Scientist: What is the target, and where does the binder sit?

Colleague: It is CopZ, a bacterial copper chaperone. The site spans parts of two helices and their neighbouring loops, and an 85-residue minibinder meets it with its first and third helices. All structures and outcomes here are computed, with no binding measurements behind them.

Scientist: The target sequence is MTTATIPVQGMTCQGCVNSVTKALNTVDGVNKVEVSLENNQAKVTYDEAKASVLELKTAIEDAGYDVE

The starting binder is SRRERKRRVGLDFFKDMAEGLEPELGVEDSPEAERVYEEIFDEIVRENGVVFDENLSDREVRKMIISVFPRNLEEIKRRVRARLN

Computed backbone of the complex, before any changes:
Amino acid sequence: MTTATIPVQGMTCQGCVNSVTKALNTVDGVNKVEVSLENNQAKVTYDEAKASVLELKTAIEDAGYDVE
Amino acid sequence: SRRERKRRVGLDFFKDMAEGLEPELGVEDSPEAERVYEEIFDEIVRENGVVFDENLSDREVRKMIISVFPRNLEEIKRRVRARLN
């Protein structure tokens, strides 16, 4: 297990937080998702044998948000 | 129809965002809540001139919802409260 912190642009309410959370939880190997409006970021704990940071960023972008 | 498919993408995304408000609003996830969310979705998209063109990608549809939902946040909350108490 490892943890990645991914900056996410465009989250402005708890609805946005929920949509990013759901997008990340669709990725196989994701263990824990902590999305912060205050810090404009998603902190993801995942199994690096099953998932990669690129897959996590892709899931957030597919949901319609921009990642840095 | 393909336009209806794009509407469904937008609706599902809107529902996910509305579910994120449930703790604040004191609303339980339920089939009745889902029907109310669809009603409010149809109202909000019409009022904001959102068009679900079949040529839009799913991502582009979701971006439209990300734009519209926060702009109408307080009205969405008000309508949810009015229908679900």

Taking that as the parent sequence, what do p.Met17Arg and p.Leu21Phe do together?

Colleague: They are predicted to be strongly deleterious. Binder Met17 rests against target Gly15 and Cys16, which Leu21 flanks by grazing Gln14 and Gly15. The variant has no reliable placement. Charge or extra bulk may suit this patch badly, but either mutation could be responsible.

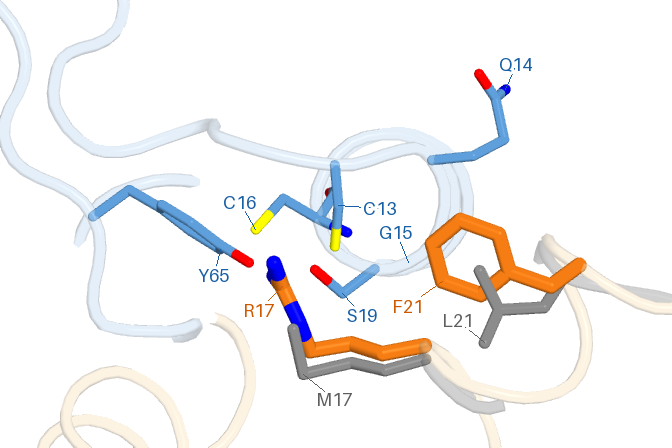
p.Met17Arg and p.Leu21Phe overlaid on the parent pose near target Gln14, Gly15 and Cys16, with old side chains gray, new ones orange and target residues blue. Only one of the repeated predictions is pictured each time, with dashes for its possible hydrogen bonds; only those that persist from model to model count as bonds in the text.

Scientist: What about p.Arg59Lys?

Colleague: It gives a far poorer predicted binder. Arg59 hydrogen-bonds to the target's Glu61 backbone, touches Asp62 and forms a salt bridge with Asp66. Lysine keeps the charge, yet the docking becomes uncertain, perhaps because bridging these partners takes arginine's broad guanidinium group.

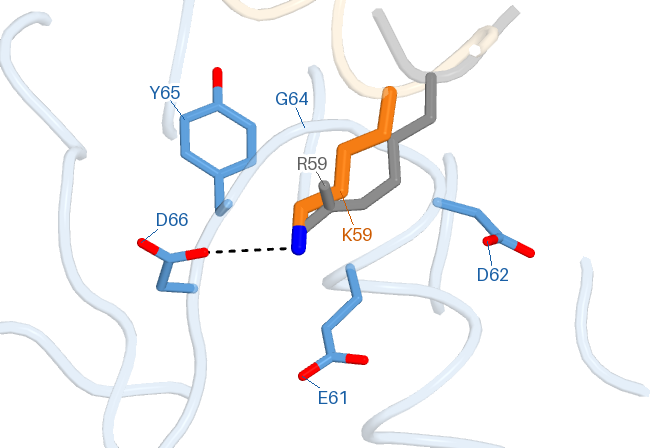
p.Arg59Lys beside target Glu61, Asp62 and Asp66.

Scientist: And p.Phe13Ser with p.Lys63Met?

Colleague: That variant is much less likely to bind, by the model. Binder Phe13 lies against target Ser19, Ala63 and Tyr65, while binder Lys63 packs on Gly64, hydrogen-bonds to its backbone and pairs with Asp66. An aromatic ring and a charge disappear together, so their effects can't be separated.

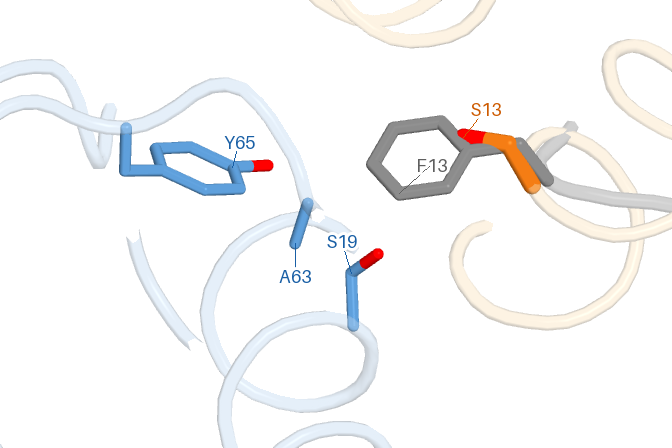
p.Phe13Ser near target Ser19, Ala63 and Tyr65.

Scientist: How does p.Lys63Leu fare alone?

Colleague: It is predicted to be very harmful. Leucine's side chain can neither donate a hydrogen bond to target Gly64 nor pair with Asp66, which probably explains why no convincing complex emerges.

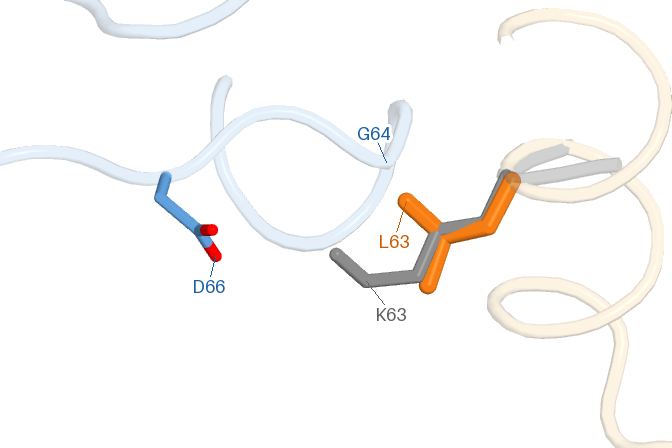
p.Lys63Leu overlaid on the parent pose by target Gly64 and Asp66.

Scientist: And p.Lys63Arg?

Colleague: This is a much poorer predicted binder too, with no dependable pose. Arginine could in principle serve target Gly64 and Asp66 as lysine does, so the contacts don't explain it.

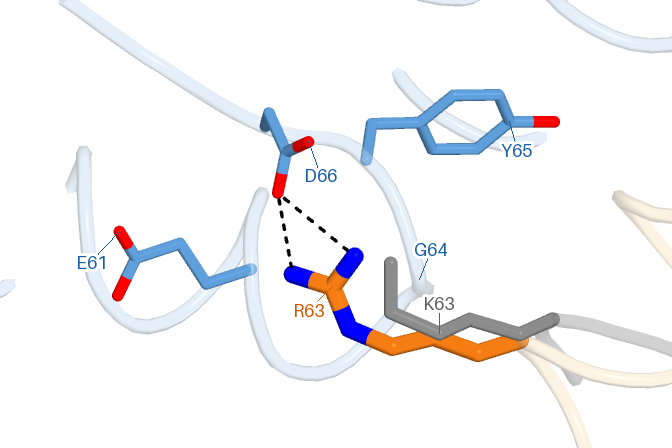
p.Lys63Arg near target Glu61, Gly64, Tyr65 and Asp66.

Scientist: What if p.Lys63Arg comes with p.Lys15Met?

Colleague: The pair is predicted to be beneficial and becomes the parent sequence. Arg63 reproduces lysine's contacts with target Gly64 and Asp66. Binder position 15 has no consistent target contact as either residue, yet Met15 is all that separates this variant from the previous one. Its effect may be indirect, perhaps through the first helix, and there is no variant with Met15 alone.

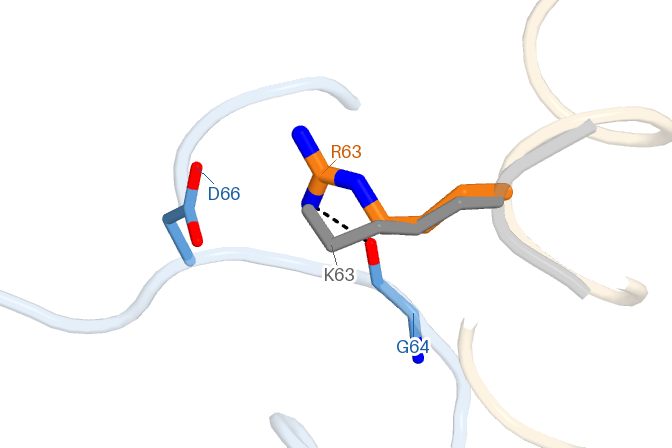
p.Lys63Arg beside target Gly64 and Asp66.

Scientist: From that parent, what does p.Arg62Val do?

Colleague: It makes binding far less likely, by the model. Binder Arg62 hydrogen-bonds to the backbone of target Asp62 and leans on Ala63. Valine is short and has no side-chain donor, so it presumably cannot hold this helix end.

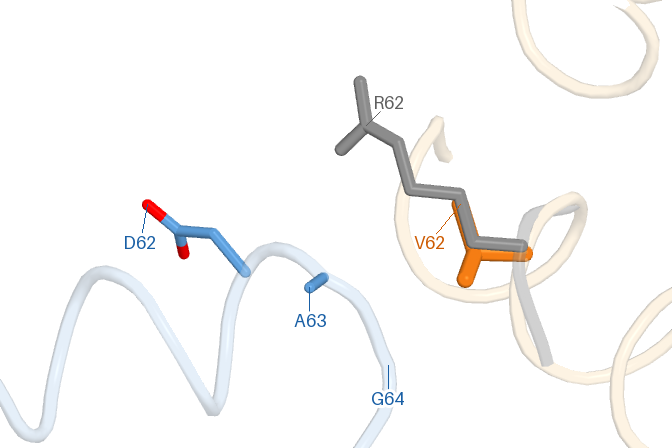
p.Arg62Val overlaid on the parent pose by target Asp62, Ala63 and Gly64.

Scientist: And p.Met17Glu?

Colleague: On its own, it is predicted to be severely deleterious. Methionine offers target Gly15 and Cys16 a flexible, nonpolar surface. Burying a carboxylate there would cost water contacts, a likely reason the docking turns unreliable and consistent with the earlier Arg17 variant.

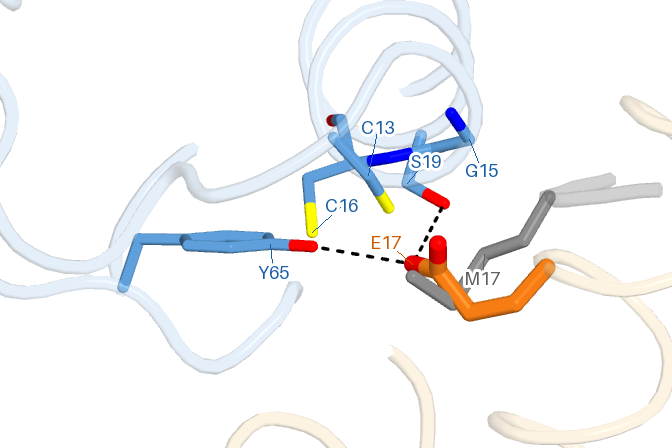
p.Met17Glu near target Cys13, Gly15 and Cys16.

Scientist: What about p.Leu21Gln plus p.Leu73Arg?

Colleague: The result is a far poorer predicted binder. The parent's leucines only brush the target, Leu21 at Gln14 and Gly15, and Leu73 at Cys13. Such light contacts hardly explain the loss, though polar replacements might also disturb the binder's own packing.

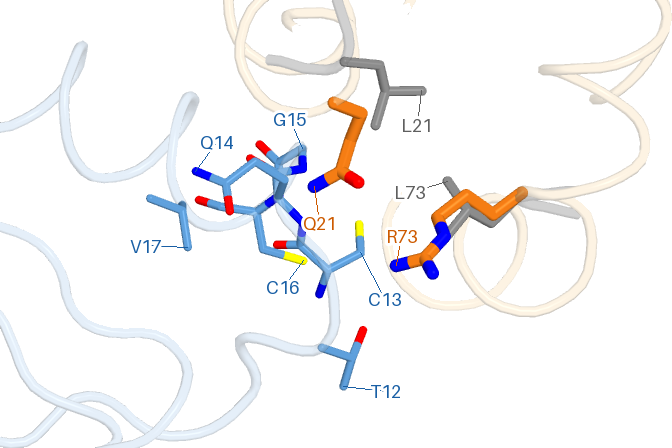
p.Leu21Gln and p.Leu73Arg overlaid on the parent pose near target Cys13, Gln14 and Gly15.

Scientist: And p.Gly20Glu with p.Arg63Val?

Colleague: Together they are predicted to be highly harmful. Binder Gly20 skims target Gln14 and Asn18, where glutamate may lack room. Valine gives up the side-chain chemistry that suits Gly64 and Asp66, as leucine does. Either change could unsettle the complex.

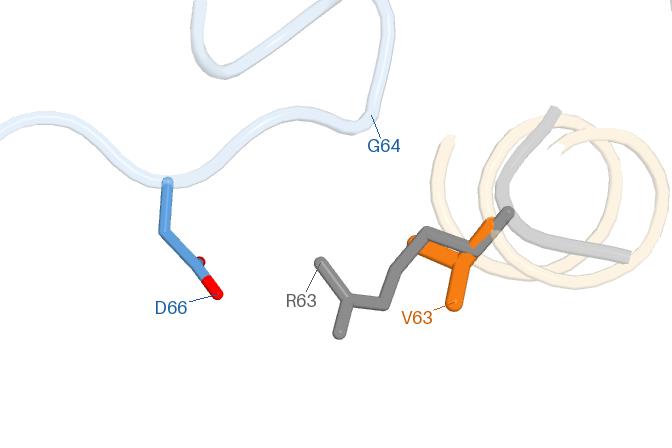
p.Arg63Val overlaid on the parent pose by target Gly64 and Asp66.

Scientist: What does p.Asp16Trp do?

Colleague: It leaves the design much less likely to bind, by the model. Binder Asp16 makes a backbone hydrogen bond with target Asn18, and both packs and forms a salt bridge with Lys22. Tryptophan removes the charge and adds a large, rigid ring that may not fit against this helix.

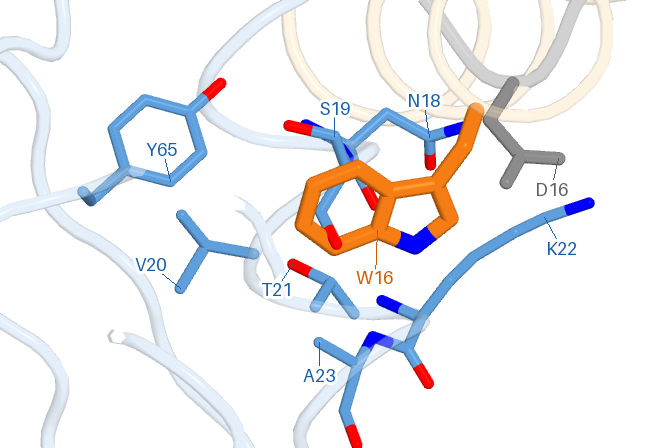
p.Asp16Trp overlaid on the parent pose near target Asn18, Ser19 and Lys22.

Scientist: How about p.Leu21Asn and p.Arg62Glu?

Colleague: They yield a much poorer predicted binder. Glutamate cannot donate arginine's hydrogen bond and brings negative charge near target Asp62. That is a plausible cause, but asparagine also replaces a nonpolar residue beside Gln14 and Gly15.

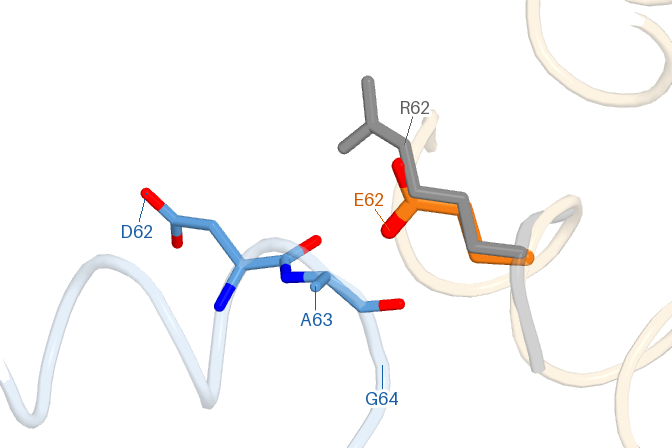
p.Arg62Glu overlaid on the parent pose by target Asp62, Ala63 and Gly64.

Scientist: And p.Arg62His with p.Leu73Arg?

Colleague: This combination is predicted to be strongly deleterious. Histidine, shorter and mostly uncharged, may not reach the target's Asp62 backbone, while Arg73 puts charge near Cys13. With no trustworthy pose, the blame stays unassigned.

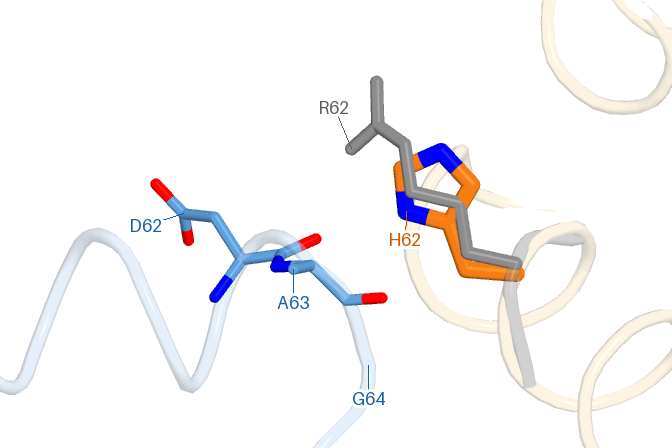
p.Arg62His overlaid on the parent pose by target Asp62, Ala63 and Gly64.

Scientist: What about p.Asp16Arg with p.Glu19Leu?

Colleague: By the model, that variant is far less likely to bind. Binder Asp16 and Glu19 both form salt bridges with target Lys22. The mutations remove both acids and set a positive charge facing the lysine, so repulsion may contribute.

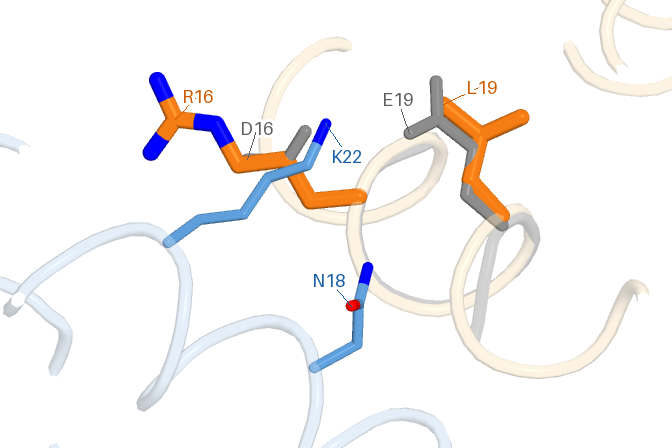
p.Asp16Arg and p.Glu19Leu overlaid on the parent pose near target Asn18 and Lys22.

Scientist: And p.Arg59Met with p.Ile66Pro?

Colleague: They are predicted to be very harmful. Methionine cannot make Arg59's polar links to target Glu61 and Asp66. Binder Ile66 covers target Gly64 and Tyr65, and proline could both shrink that contact and distort the third helix.

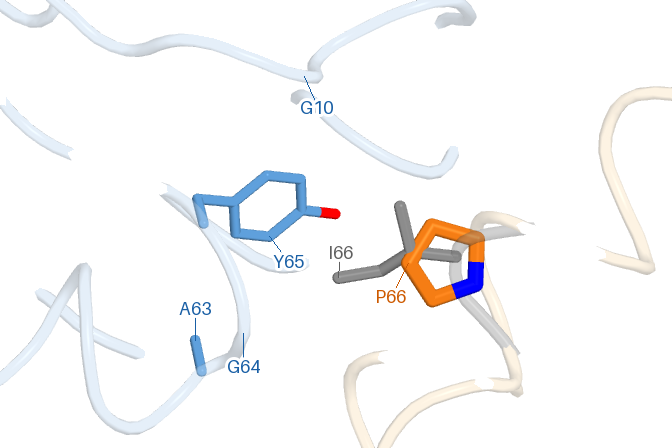
p.Ile66Pro overlaid on the parent pose by target Gly64 and Tyr65.

Scientist: What does p.Pro70Ala do?

Colleague: It gives a better predicted binder and is carried forward. Alanine touches target Thr12 as proline does, and binder Leu73 now packs against Cys13. Alanine restores a backbone hydrogen-bond donor, so the third helix may settle more favorably against this loop.

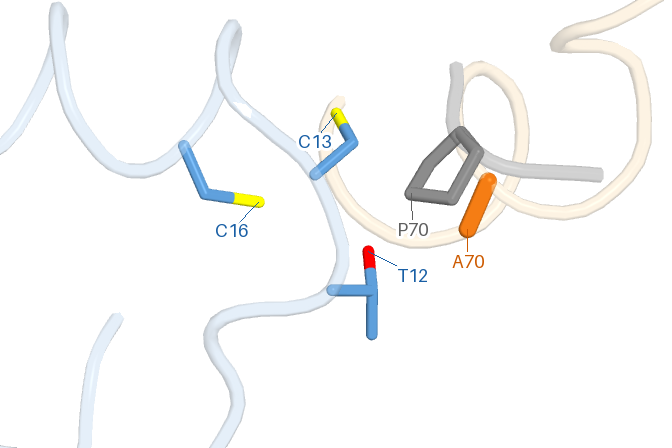
p.Pro70Ala near target Thr12, Cys13 and Cys16.

Scientist: And p.Asp16Leu with p.Val27Ile?

Colleague: The pair is predicted to be helpful and joins the parent sequence. Leu16 keeps the backbone hydrogen bond with target Asn18 and the packing on Lys22, and adds contact with Ser19. The salt bridges to Lys22 from binder positions 16 and 19 both vanish, so they appear dispensable here. Leucine may fit where tryptophan is too bulky and arginine wrongly charged. Loop position 27 has no steady target contact before or after, but its contribution can't be excluded.

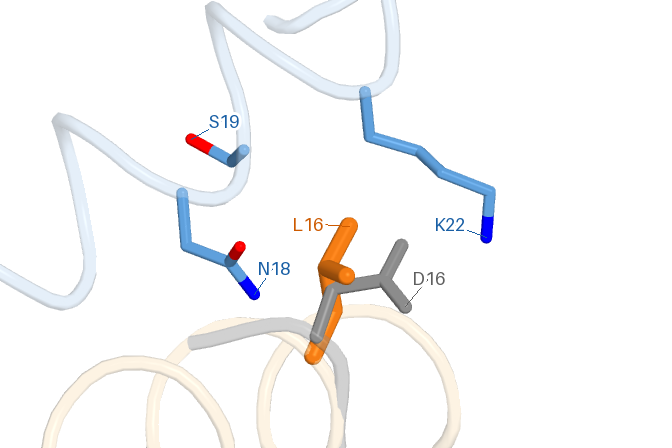
p.Asp16Leu beside target Asn18, Ser19 and Lys22.

Scientist: Which design is best overall?

Colleague: That one, carrying p.Lys15Met, p.Asp16Leu, p.Val27Ile, p.Lys63Arg and p.Pro70Ala. It is a far better predicted binder than the start, with a confidently modelled interface.

Its sequence is SRRERKRRVGLDFFMLMAEGLEPELGIEDSPEAERVYEEIFDEIVRENGVVFDENLSDREVRRMIISVFARNLEEIKRRVRARLN

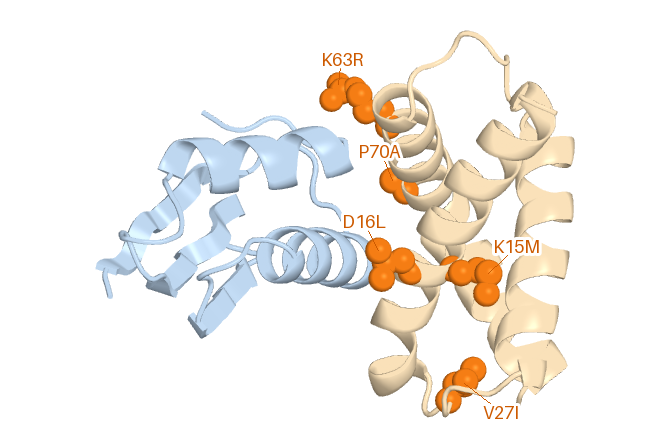
The final complex, with the target pale blue, the binder pale orange and side chains that differ from the start as orange spheres.

Scientist: So what does this target want from a binder?

Colleague: The predictions favor long, positive hydrogen-bond donors facing target Glu61 through Asp66: binder Arg59, Arg62 and Arg63, the last only when accompanied by Met15. Elsewhere they favor nonpolar packing. On the first helix, Phe13 and Leu16 meet target Ser19, Met17 covers Gly15 and Cys16, and Leu21 meets Gln14. On the third, Ile66 covers target Gly64 and Tyr65, Phe69 and Leu73 meet Cys13, and Ala70 does better than proline beside Thr12.

They disfavor charge at binder position 17, tryptophan at 16, short nonpolar residues at 62 or 63, and even lysine at 59. The case for keeping Phe13, Leu21, Ile66 and Leu73 is weaker, since they change only in pairs, and Phe69 is never varied.